The target, a RelE/ParE family toxin from a type II toxin-antitoxin system in Collinsella, poses a problem of mixed chemistry. The site spans helices and a strand where greasy side chains lie close to charged ones, so a binder has to cover the first kind without stranding the second away from water.

The target sequence is: MTYRIRVVPALTERLGEITTYIRDDLGLPKSASMLYDDLEAKFAVIEEFPRAYMVDKDASRAIGEEIRGVSIRSFKLLYWIDDAEQTVLAFAILFRGEDPKALSKNTFLL

The starting binder, a nanobody, is: EVQLVESGGGLVQAGGSLRLSCVASGITISNNTLAWYRQPPGNERDWVATILFRFTSYADSVKGRFTVSRDNAKNTLYLQMNSLEPEDTATYYCWDTNYGIWGQGTLVTVSS

Modelled complex:
């Protein structure tokens, strides 16, 4: 494995919101669990091949950095690659169709 | 029914170490996203560390000094705090983001 994955607090807070919604509001605890299984599988690919998933043009434009995205069920995980530190920063998870224009570089720093 | 209970806080001299524990009951914490937060006296709650699967992340202020880990067999989250400084003085809380629950906190006081 060549890249370290770091997860920003805003991402984990959003995952908590999503998980609570799926489990409690929709009554689908297995679907919430499967989201986490799928997320883990995507991280395993990204660790080894950080550029395996396509550049997200909208997120990249909004943030001003090259941002990549990968679909995970109804959501899209966004991440940034720091080659100097051999680190991937996973910083956002959006519902499919959600507008990334609210994202900013401050998303990385939180 | 669902509960997180922190322990291990106390008074320690600068340069010292403490290990905090967060024991979960009513839920299984394996593979959950778990975090430590701290609230310094008179201030807002600040993020300290997160564990998601095998991946850990730290606030810059604690990086290299603190280590988060979990023991699934004991259903317990840990925070090992080394090289403690007076500015680490705070009430420390564990947080399970999957269930949206907080512990009641454990006070850490670092004296100079």
């Amino acid at each position: 494995m060549t890249y370290r994955i770091r997860v920003v607090p805003a991402l984990t807070e959003r995952l908590g919101e999503i998980t609570t919604y799926i489990r409690d509001d929709l009554g689908l605890p297995k679907s919430a669990s499967m989201l986490y299984d799928d997320l883990e599988a995507k991280f395993a690919v990204i660790e080894e091949f950080p550029r395996a998933y396509m550049v997200d043009k909208d997120a990249s434009r909004a943030i001003g950095e090259e941002i990549r995205g990968v679909s995970i069920r109804s959501f899209k995980l966004l991440y940034w690659i720091d080659d100097a530190e051999q680190t991937v920063l996973a910083f956002a998870i959006l519902f499919r169709g959600e507008d990334p224009k609210a994202l900013s570089k401050n998303t990385f720093l939180l | 029914e669902v509960q997180l209970v922190e322990s291990g806080g106390g008074l320690v001299q600068a340069g010292g170490s403490l290990r905090l524990s967060c024991v979960a009951s009513g839920i299984t914490i394996s593979n959950n996203t778990l975090a430590w937060y701290r609230q310094p006296p008179g201030n807002e709650r600040d993020w300290v560390a997160t564990i998601l699967f095998r991946f850990t992340s730290y606030a810059d202020s604690v990086k290299g000094r603190f280590t988060v880990s979990r023991d699934n067999a004991k259903n317990t989250l840990y925070l090992q705090m080394n090289s403690l400084e007076p500015e680490d003085t705070a009430t420390y809380y564990c947080w399970d983001t999957n269930y949206g629950i907080w512990g009641q906190g454990t006070l850490v006081t670092v004296s100079s």

Residues are numbered sequentially along each chain, not by an antibody scheme. All structures and outcomes here are computed predictions, and no binding was measured. Every replacement is in the binder, and each trial is compared with the parent sequence, the best design up to that point.

## Trial 1: Positions 55 and 99

Do Phe55Met and Tyr99Asp gain or lose affinity? They lose a great deal of predicted affinity, leaving no reliable pose. In the parent, Phe55 in CDR2 lies against target Ile5, Phe43 and Glu47, while Tyr99 in CDR3 rests on target Arg23. Both rings go at once, so neither loss can be singled out.

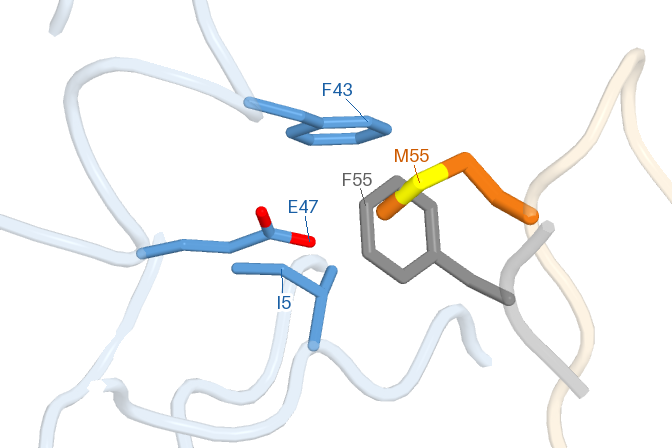
Phe55Met near target Ile5, Phe43 and Glu47, with the old side chain gray, the new one orange and target residues blue. Each close-up shows one of several predicted models, with close polar atoms joined by dashes; the text counts only contacts that most of the models share.

## Trial 2: Positions 33 and 55

Do Thr33Asn and Phe55Ile make a weaker binder? It is predicted to be stronger, in fact, and becomes the parent sequence. Asn33 in CDR1 keeps threonine's hydrogen bond to target Tyr36 and adds one to the target's Thr12 backbone. Ile55 trades contact with target Glu47 for Val7, giving it wholly hydrophobic partners. Either could explain the gain.

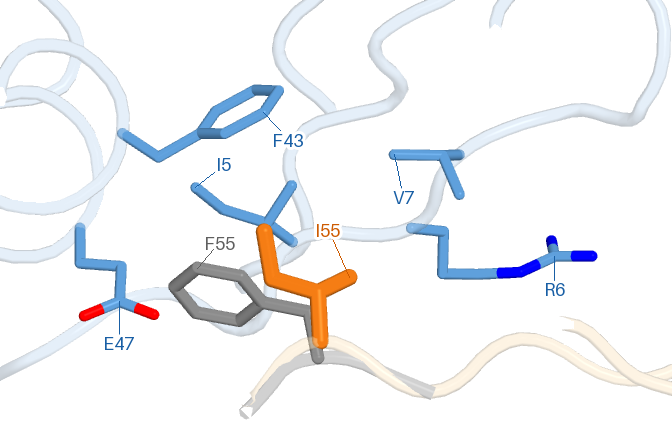
Phe55Ile beside target Ile5, Val7, Phe43 and Glu47.

## Trial 3: Positions 31 and 97

What is the expected effect of Asn31Arg with Thr97Glu? They are expected to diminish binding. Arg31 forms salt bridges with target Asp37 and Glu40, and Glu97 adds contact with target Thr12 while staying against Glu13. However, binder Thr50 loses target Thr12 and Ile55 loses Val7. Those losses, or the two adjacent acids, may outweigh the bridges.

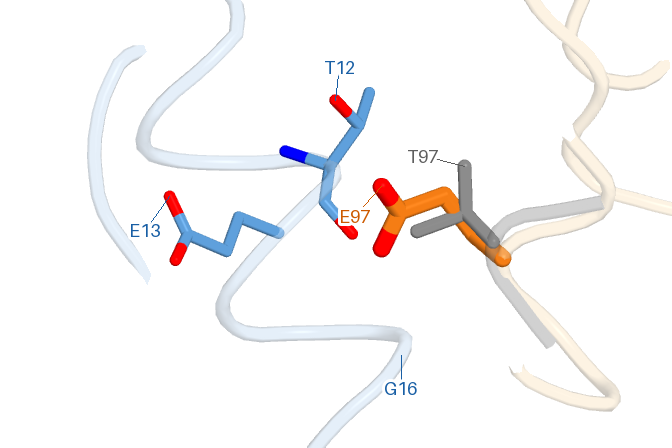
Thr97Glu beside target Thr12, Glu13 and Gly16.

## Trial 4: Positions 52 and 58

Would Leu52Asn and Tyr58Phe leave binding unaffected? No, predicted binding drops sharply, and the model cannot place the binder with confidence. Leu52 in CDR2 sits against target Leu15, whereas Tyr58 only grazes target Arg6. A polar amide in leucine's greasy surroundings is the likelier problem.

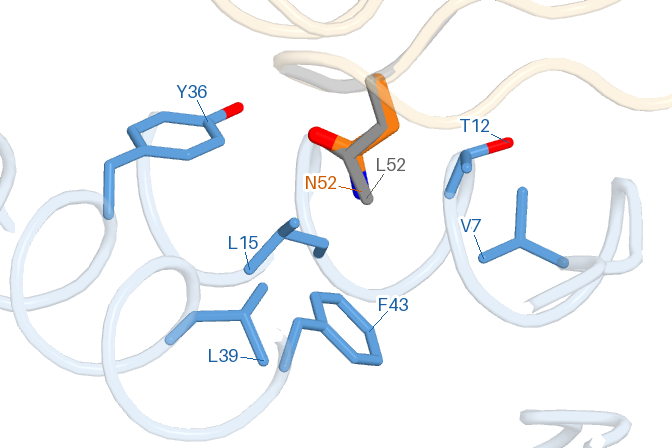
Leu52Asn overlaid on the parent's pose, near target Leu15, Tyr36 and Phe43.

## Trial 5: Positions 31 and 99

Do Asn31Thr and Tyr99Phe cost anything? Predicted binding holds about level, and the parent stays. Position 31 gives up a faint contact with target Tyr36, and Phe99 sits more loosely against target Arg23. The tyrosine hydroxyl appears dispensable.

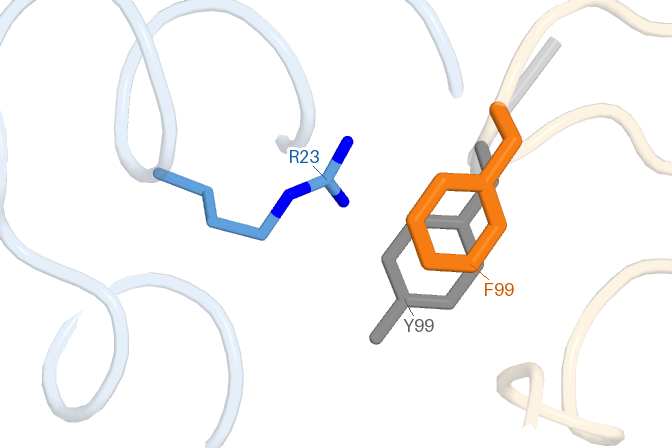
Tyr99Phe beside target Arg23.

## Trial 6: Positions 55 and 58

Do Ile55Val and Tyr58Phe make a better binder? No, the prediction is much the same. Valine, branched like isoleucine, still reaches target Ile5, Val7 and Phe43, and Phe58 only brushes target Arg6 and Leu110. Tolerance of Phe58 here points to Leu52Asn as the trouble in trial 4.

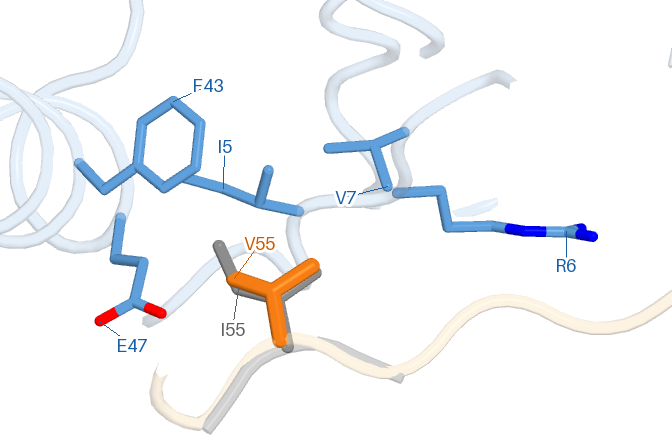
Ile55Val beside target Ile5, Val7 and Phe43.

## Trial 7: Positions 50 and 53

Is affinity gained or lost with Thr50Ala and Phe53Lys? Much is predicted to be lost, and no dependable pose emerges. In the parent, Thr50 touches target Thr12, and Phe53 nestles among target Tyr36, Leu39, Glu40 and Phe43. Lysine might pair with the glutamate but probably cannot replace the ring's broad packing. The smaller alanine may contribute too.

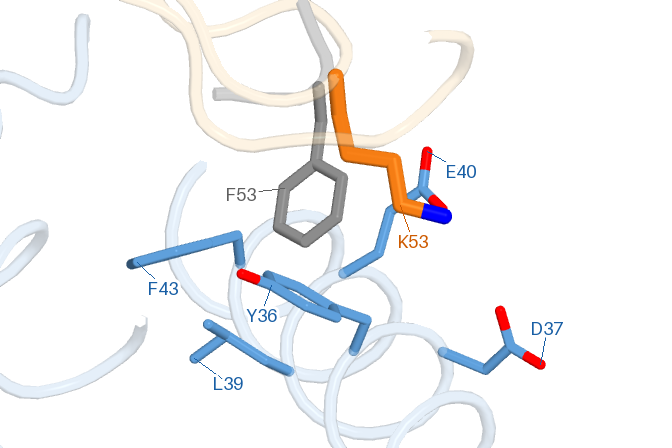
Phe53Lys overlaid on the parent's pose, among target Tyr36, Leu39, Glu40 and Phe43.

## Trial 8: Position 100

Does Gly100Asn weaken the binder? No, it strengthens predicted binding and is carried forward. The CDR3 glycine had no consistent contact, while asparagine just reaches target Thr20, and binder Trp95 now lies against target Glu13. So light a touch hardly explains the gain; replacing a flexible glycine may steady the loop.

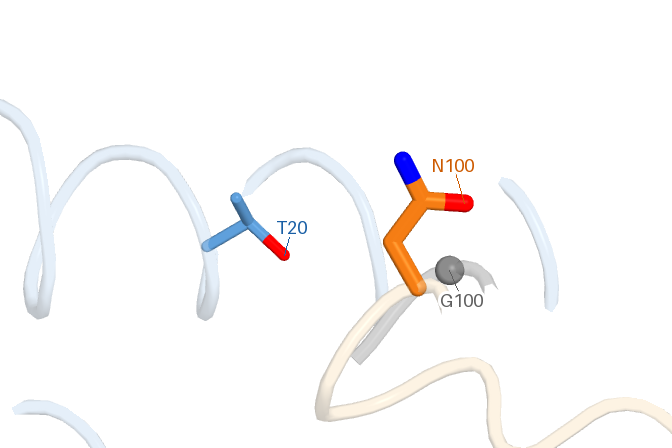
Gly100Asn beside target Thr20.

## Trial 9: Positions 33 and 55

What should we expect from Asn33Thr with Ile55Tyr? Essentially no effect on predicted binding, so the parent stays. Thr33 loses the hydrogen bond to the target's Thr12 backbone, and binder Asn98 loses its bonds to target Thr19 and Thr20. Tyr55 keeps target Ile5 and Phe43 and adds a hydrogen bond to Glu47, which may compensate.

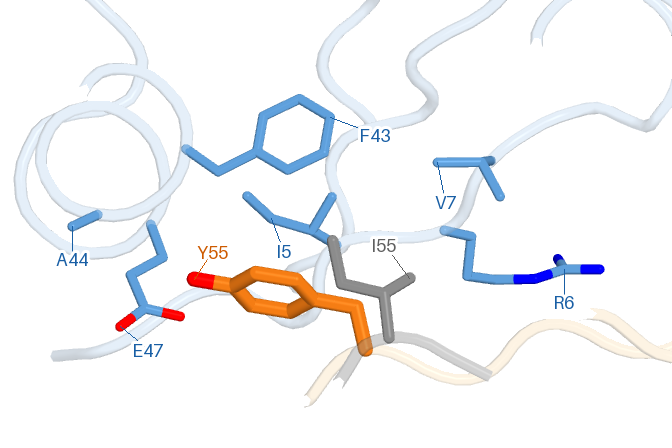
Ile55Tyr beside target Ile5, Phe43 and Glu47.

## Trial 10: Positions 57 and 99

Is binding indifferent to Ser57Arg and Tyr99Glu? No, it falls steeply in the model, with no trustworthy pose. Little Ser57 hydrogen-bonds to the target's strand backbone at Val7, where arginine may not fit. And as in trial 1, an acid replaces the ring lying on target Arg23, so opposite charge alone does not rescue either pair.

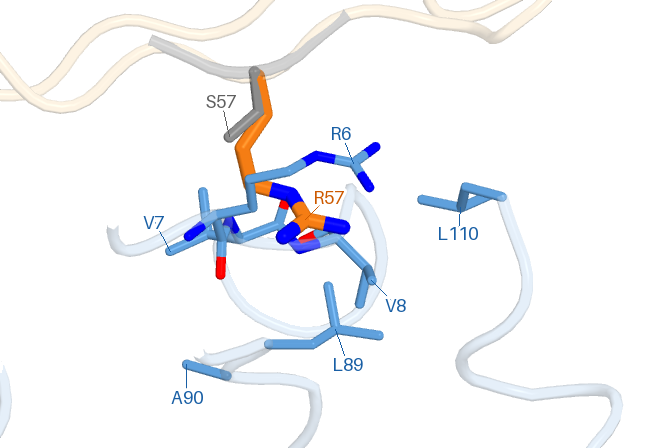
Ser57Arg overlaid on the parent's pose, near target Arg6, Val7 and Val8.

## Trial 11: Positions 53 and 57

Is there a price for Phe53Tyr and Ser57Asn? Yes, a heavy predicted loss, with the binder's placement uncertain. Conservative as they look, both enlarge residues in close contact. The new hydroxyl may sit poorly near target Leu39 and Phe43, or the amide may disrupt serine's bond to target Val7.

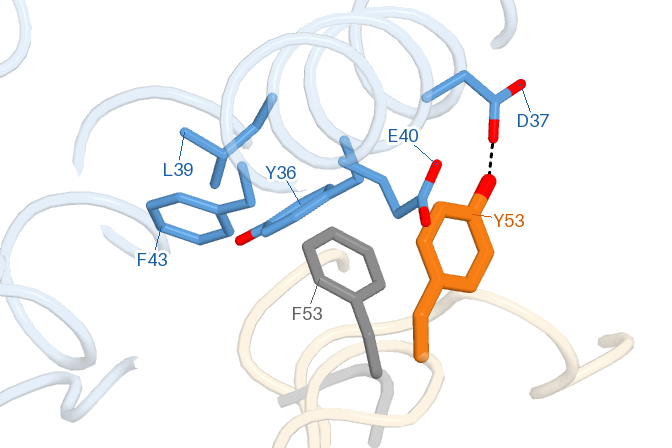
Phe53Tyr among target Tyr36, Leu39, Glu40 and Phe43.

## Trial 12: Position 97

Does Thr97Glu alone improve the binder? No, it is predicted to be far worse, and no convincing pose remains. Thr97 only skims target Thr12, Gly16 and Thr20. Glutamate brings length and negative charge to a helix already carrying Glu13 and Glu17, which may be unfavorable without support elsewhere.

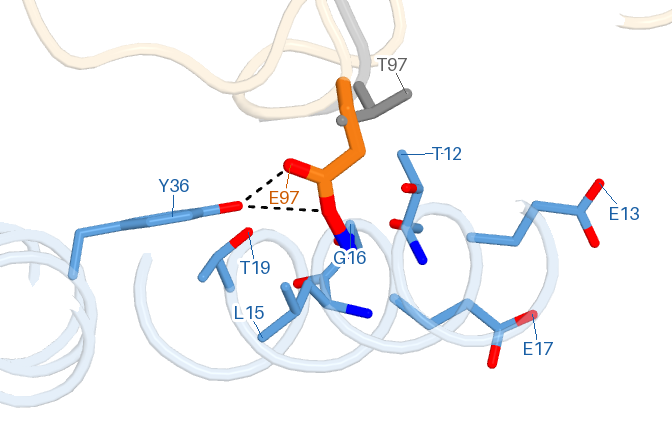
Thr97Glu near target Thr12, Glu13, Gly16 and Glu17.

## Trial 13: Positions 33 and 55

Do Asn33Thr and Ile55Leu raise or lower affinity? They lower the predicted affinity. Thr33 bonds to target Tyr36 but again misses the Thr12 backbone, and binder Asn98 loses hydrogen bonds to target Thr19 and Arg23. Leu55 keeps target Ile5 and Phe43 but lacks tyrosine's bond to Glu47, perhaps explaining the difference from trial 9.

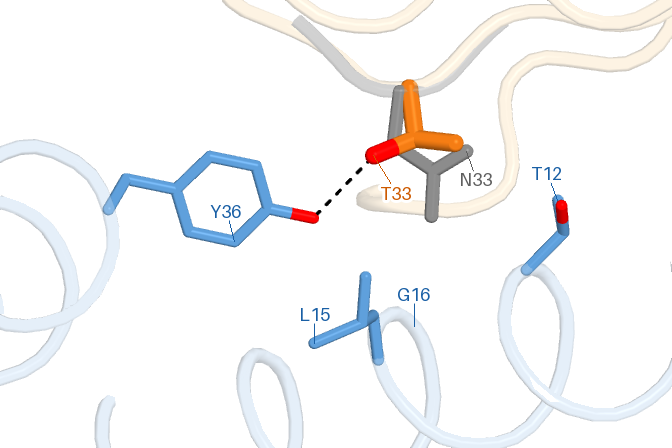
Asn33Thr beside target Thr12, Leu15 and Tyr36.

## Trial 14: Positions 31 and 97

Do Asn31Arg and Thr97Glu weaken the current parent? No, modelled binding is stronger, and both are carried forward. Asn31 had no lasting contact, whereas Arg31 bridges to target Asp37 and Glu40 and bonds to the Tyr36 backbone. Glu97 now hydrogen-bonds to target Thr12 and the Glu13 backbone.

Only Arg31 separates this design from trial 12, and only Asn100 separates it from trial 3. Glutamate thus seems to need both, perhaps to hold the binder where those bonds can form.

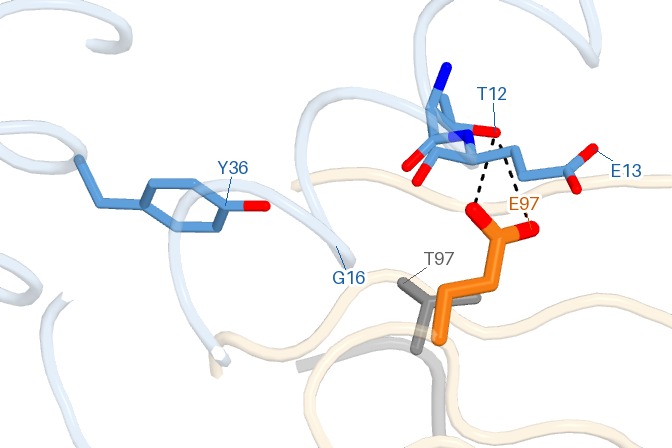
Thr97Glu beside target Thr12, Glu13 and Gly16.

## Trial 15: Positions 31 and 57

What effect is expected from Arg31Asn with Ser57Asn? A large drop in predicted binding, without a reliable pose. The salt bridges to target Asp37 and Glu40 are removed while Glu97 remains, recreating the combination in trial 12. That could suffice, so the effect of changing serine beside target Val7 stays unresolved.

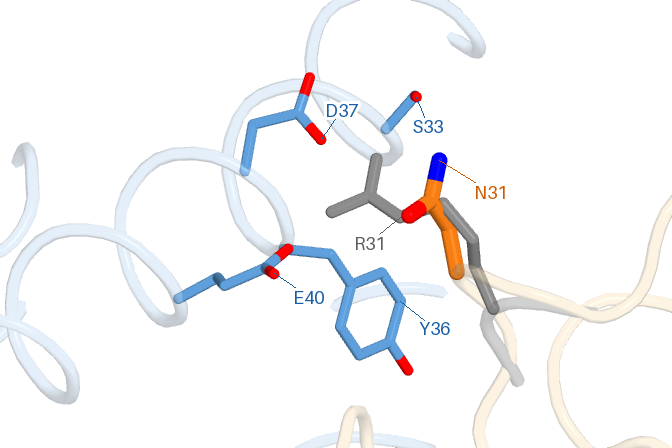
Arg31Asn near target Tyr36, Asp37 and Glu40.

## Trial 16: Positions 31 and 55

Would Arg31Leu and Ile55Trp leave binding as it is? No, the model predicts a severe drop and settles on no pose. Leucine cannot pair with the target's acids, again leaving Glu97 without Arg31. Tryptophan may also be too bulky for isoleucine's place against target Ile5, Val7 and Phe43.

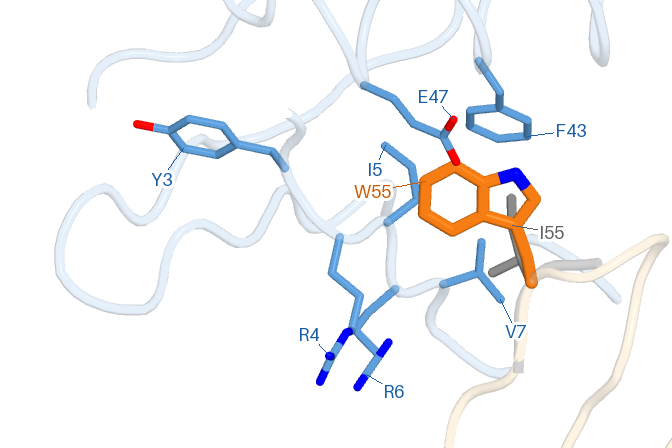
Ile55Trp overlaid on the parent's pose, near target Ile5, Val7 and Phe43.

## Trial 17: Positions 33 and 54

Do Asn33Ile and Arg54Asn cost any binding? Yes, some is lost in the prediction. Ile33 fits against target Thr12, Leu15 and Tyr36 but cannot make asparagine's side-chain hydrogen bonds. Asn54 gives up arginine's salt bridge to target Glu47. The added greasy contact apparently fails to repay these polar losses.

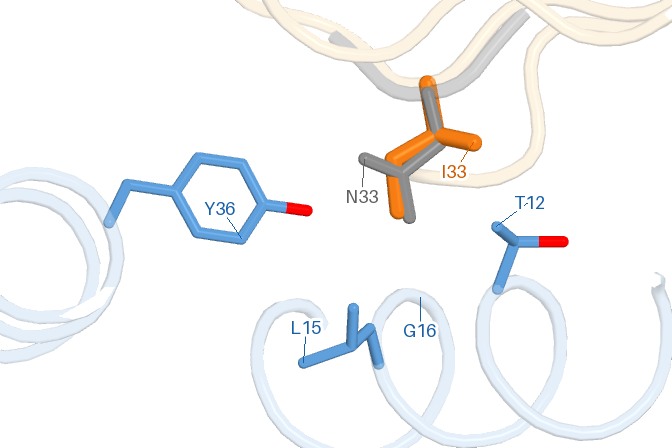
Asn33Ile beside target Thr12, Leu15 and Tyr36.

## Trial 18: Positions 32 and 50

Do Asn32Asp and Thr50Val make a better binder? Yes, by prediction they do, and both are kept. Neither residue at 32 contacts the target consistently, and Val50 rests on target Thr12 as threonine did. Swapping a hydroxyl for a methyl may make burial easier, but the contacts do not explain the gain.

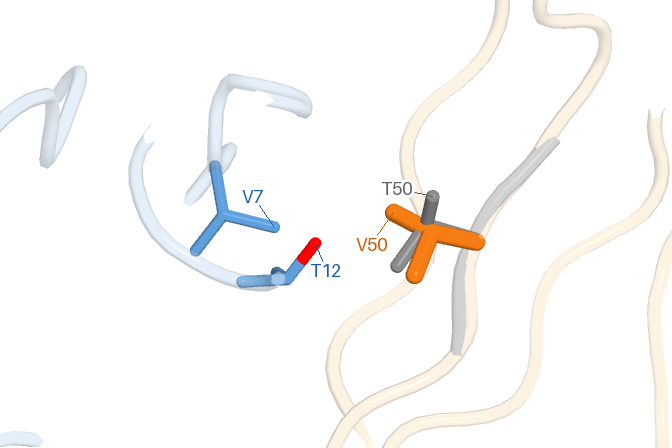
Thr50Val beside target Val7 and Thr12.

## What this target wants

Trial 18 gives the best design overall, with a confidently modelled interface and predicted binding far better than at the start. It carries Asn31Arg, Asn32Asp, Thr33Asn, Thr50Val, Phe55Ile, Thr97Glu and Gly100Asn.

Its sequence is: EVQLVESGGGLVQAGGSLRLSCVASGITISRDNLAWYRQPPGNERDWVAVILFRITSYADSVKGRFTVSRDNAKNTLYLQMNSLEPEDTATYYCWDENYNIWGQGTLVTVSS

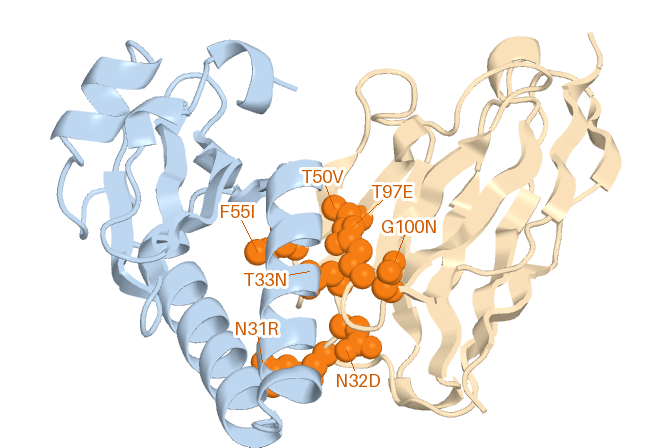
The final complex, with the target pale blue, the binder pale orange and side chains that differ from the start as orange spheres.

The predictions favor a hydrophobic CDR2, with Val50 on target Thr12, Leu52 on Tyr36, and Phe53 among Tyr36, Leu39, Glu40 and Phe43. At binder position 55, isoleucine or valine suits target Ile5, Val7 and Phe43, and tyrosine is tolerated in one pairing.

Around that core, they favor well-placed polar groups. Binder Ser57 bonds to the target's Val7 backbone, Asn33 to Thr12 and Tyr36, and Asn98 to Thr19, Thr20, Arg23 and Tyr36. Arg31 meets target Asp37 and Glu40, while an aromatic ring at binder position 99 lies by target Arg23. Glu97 is favored only alongside both Arg31 and Asn100.

The predictions argue against Glu97 without that support. Less firmly, because these changes came in pairs, they also disfavor polar replacements at binder positions 52 and 53, tryptophan at 55, larger residues at 57 and acids at 99.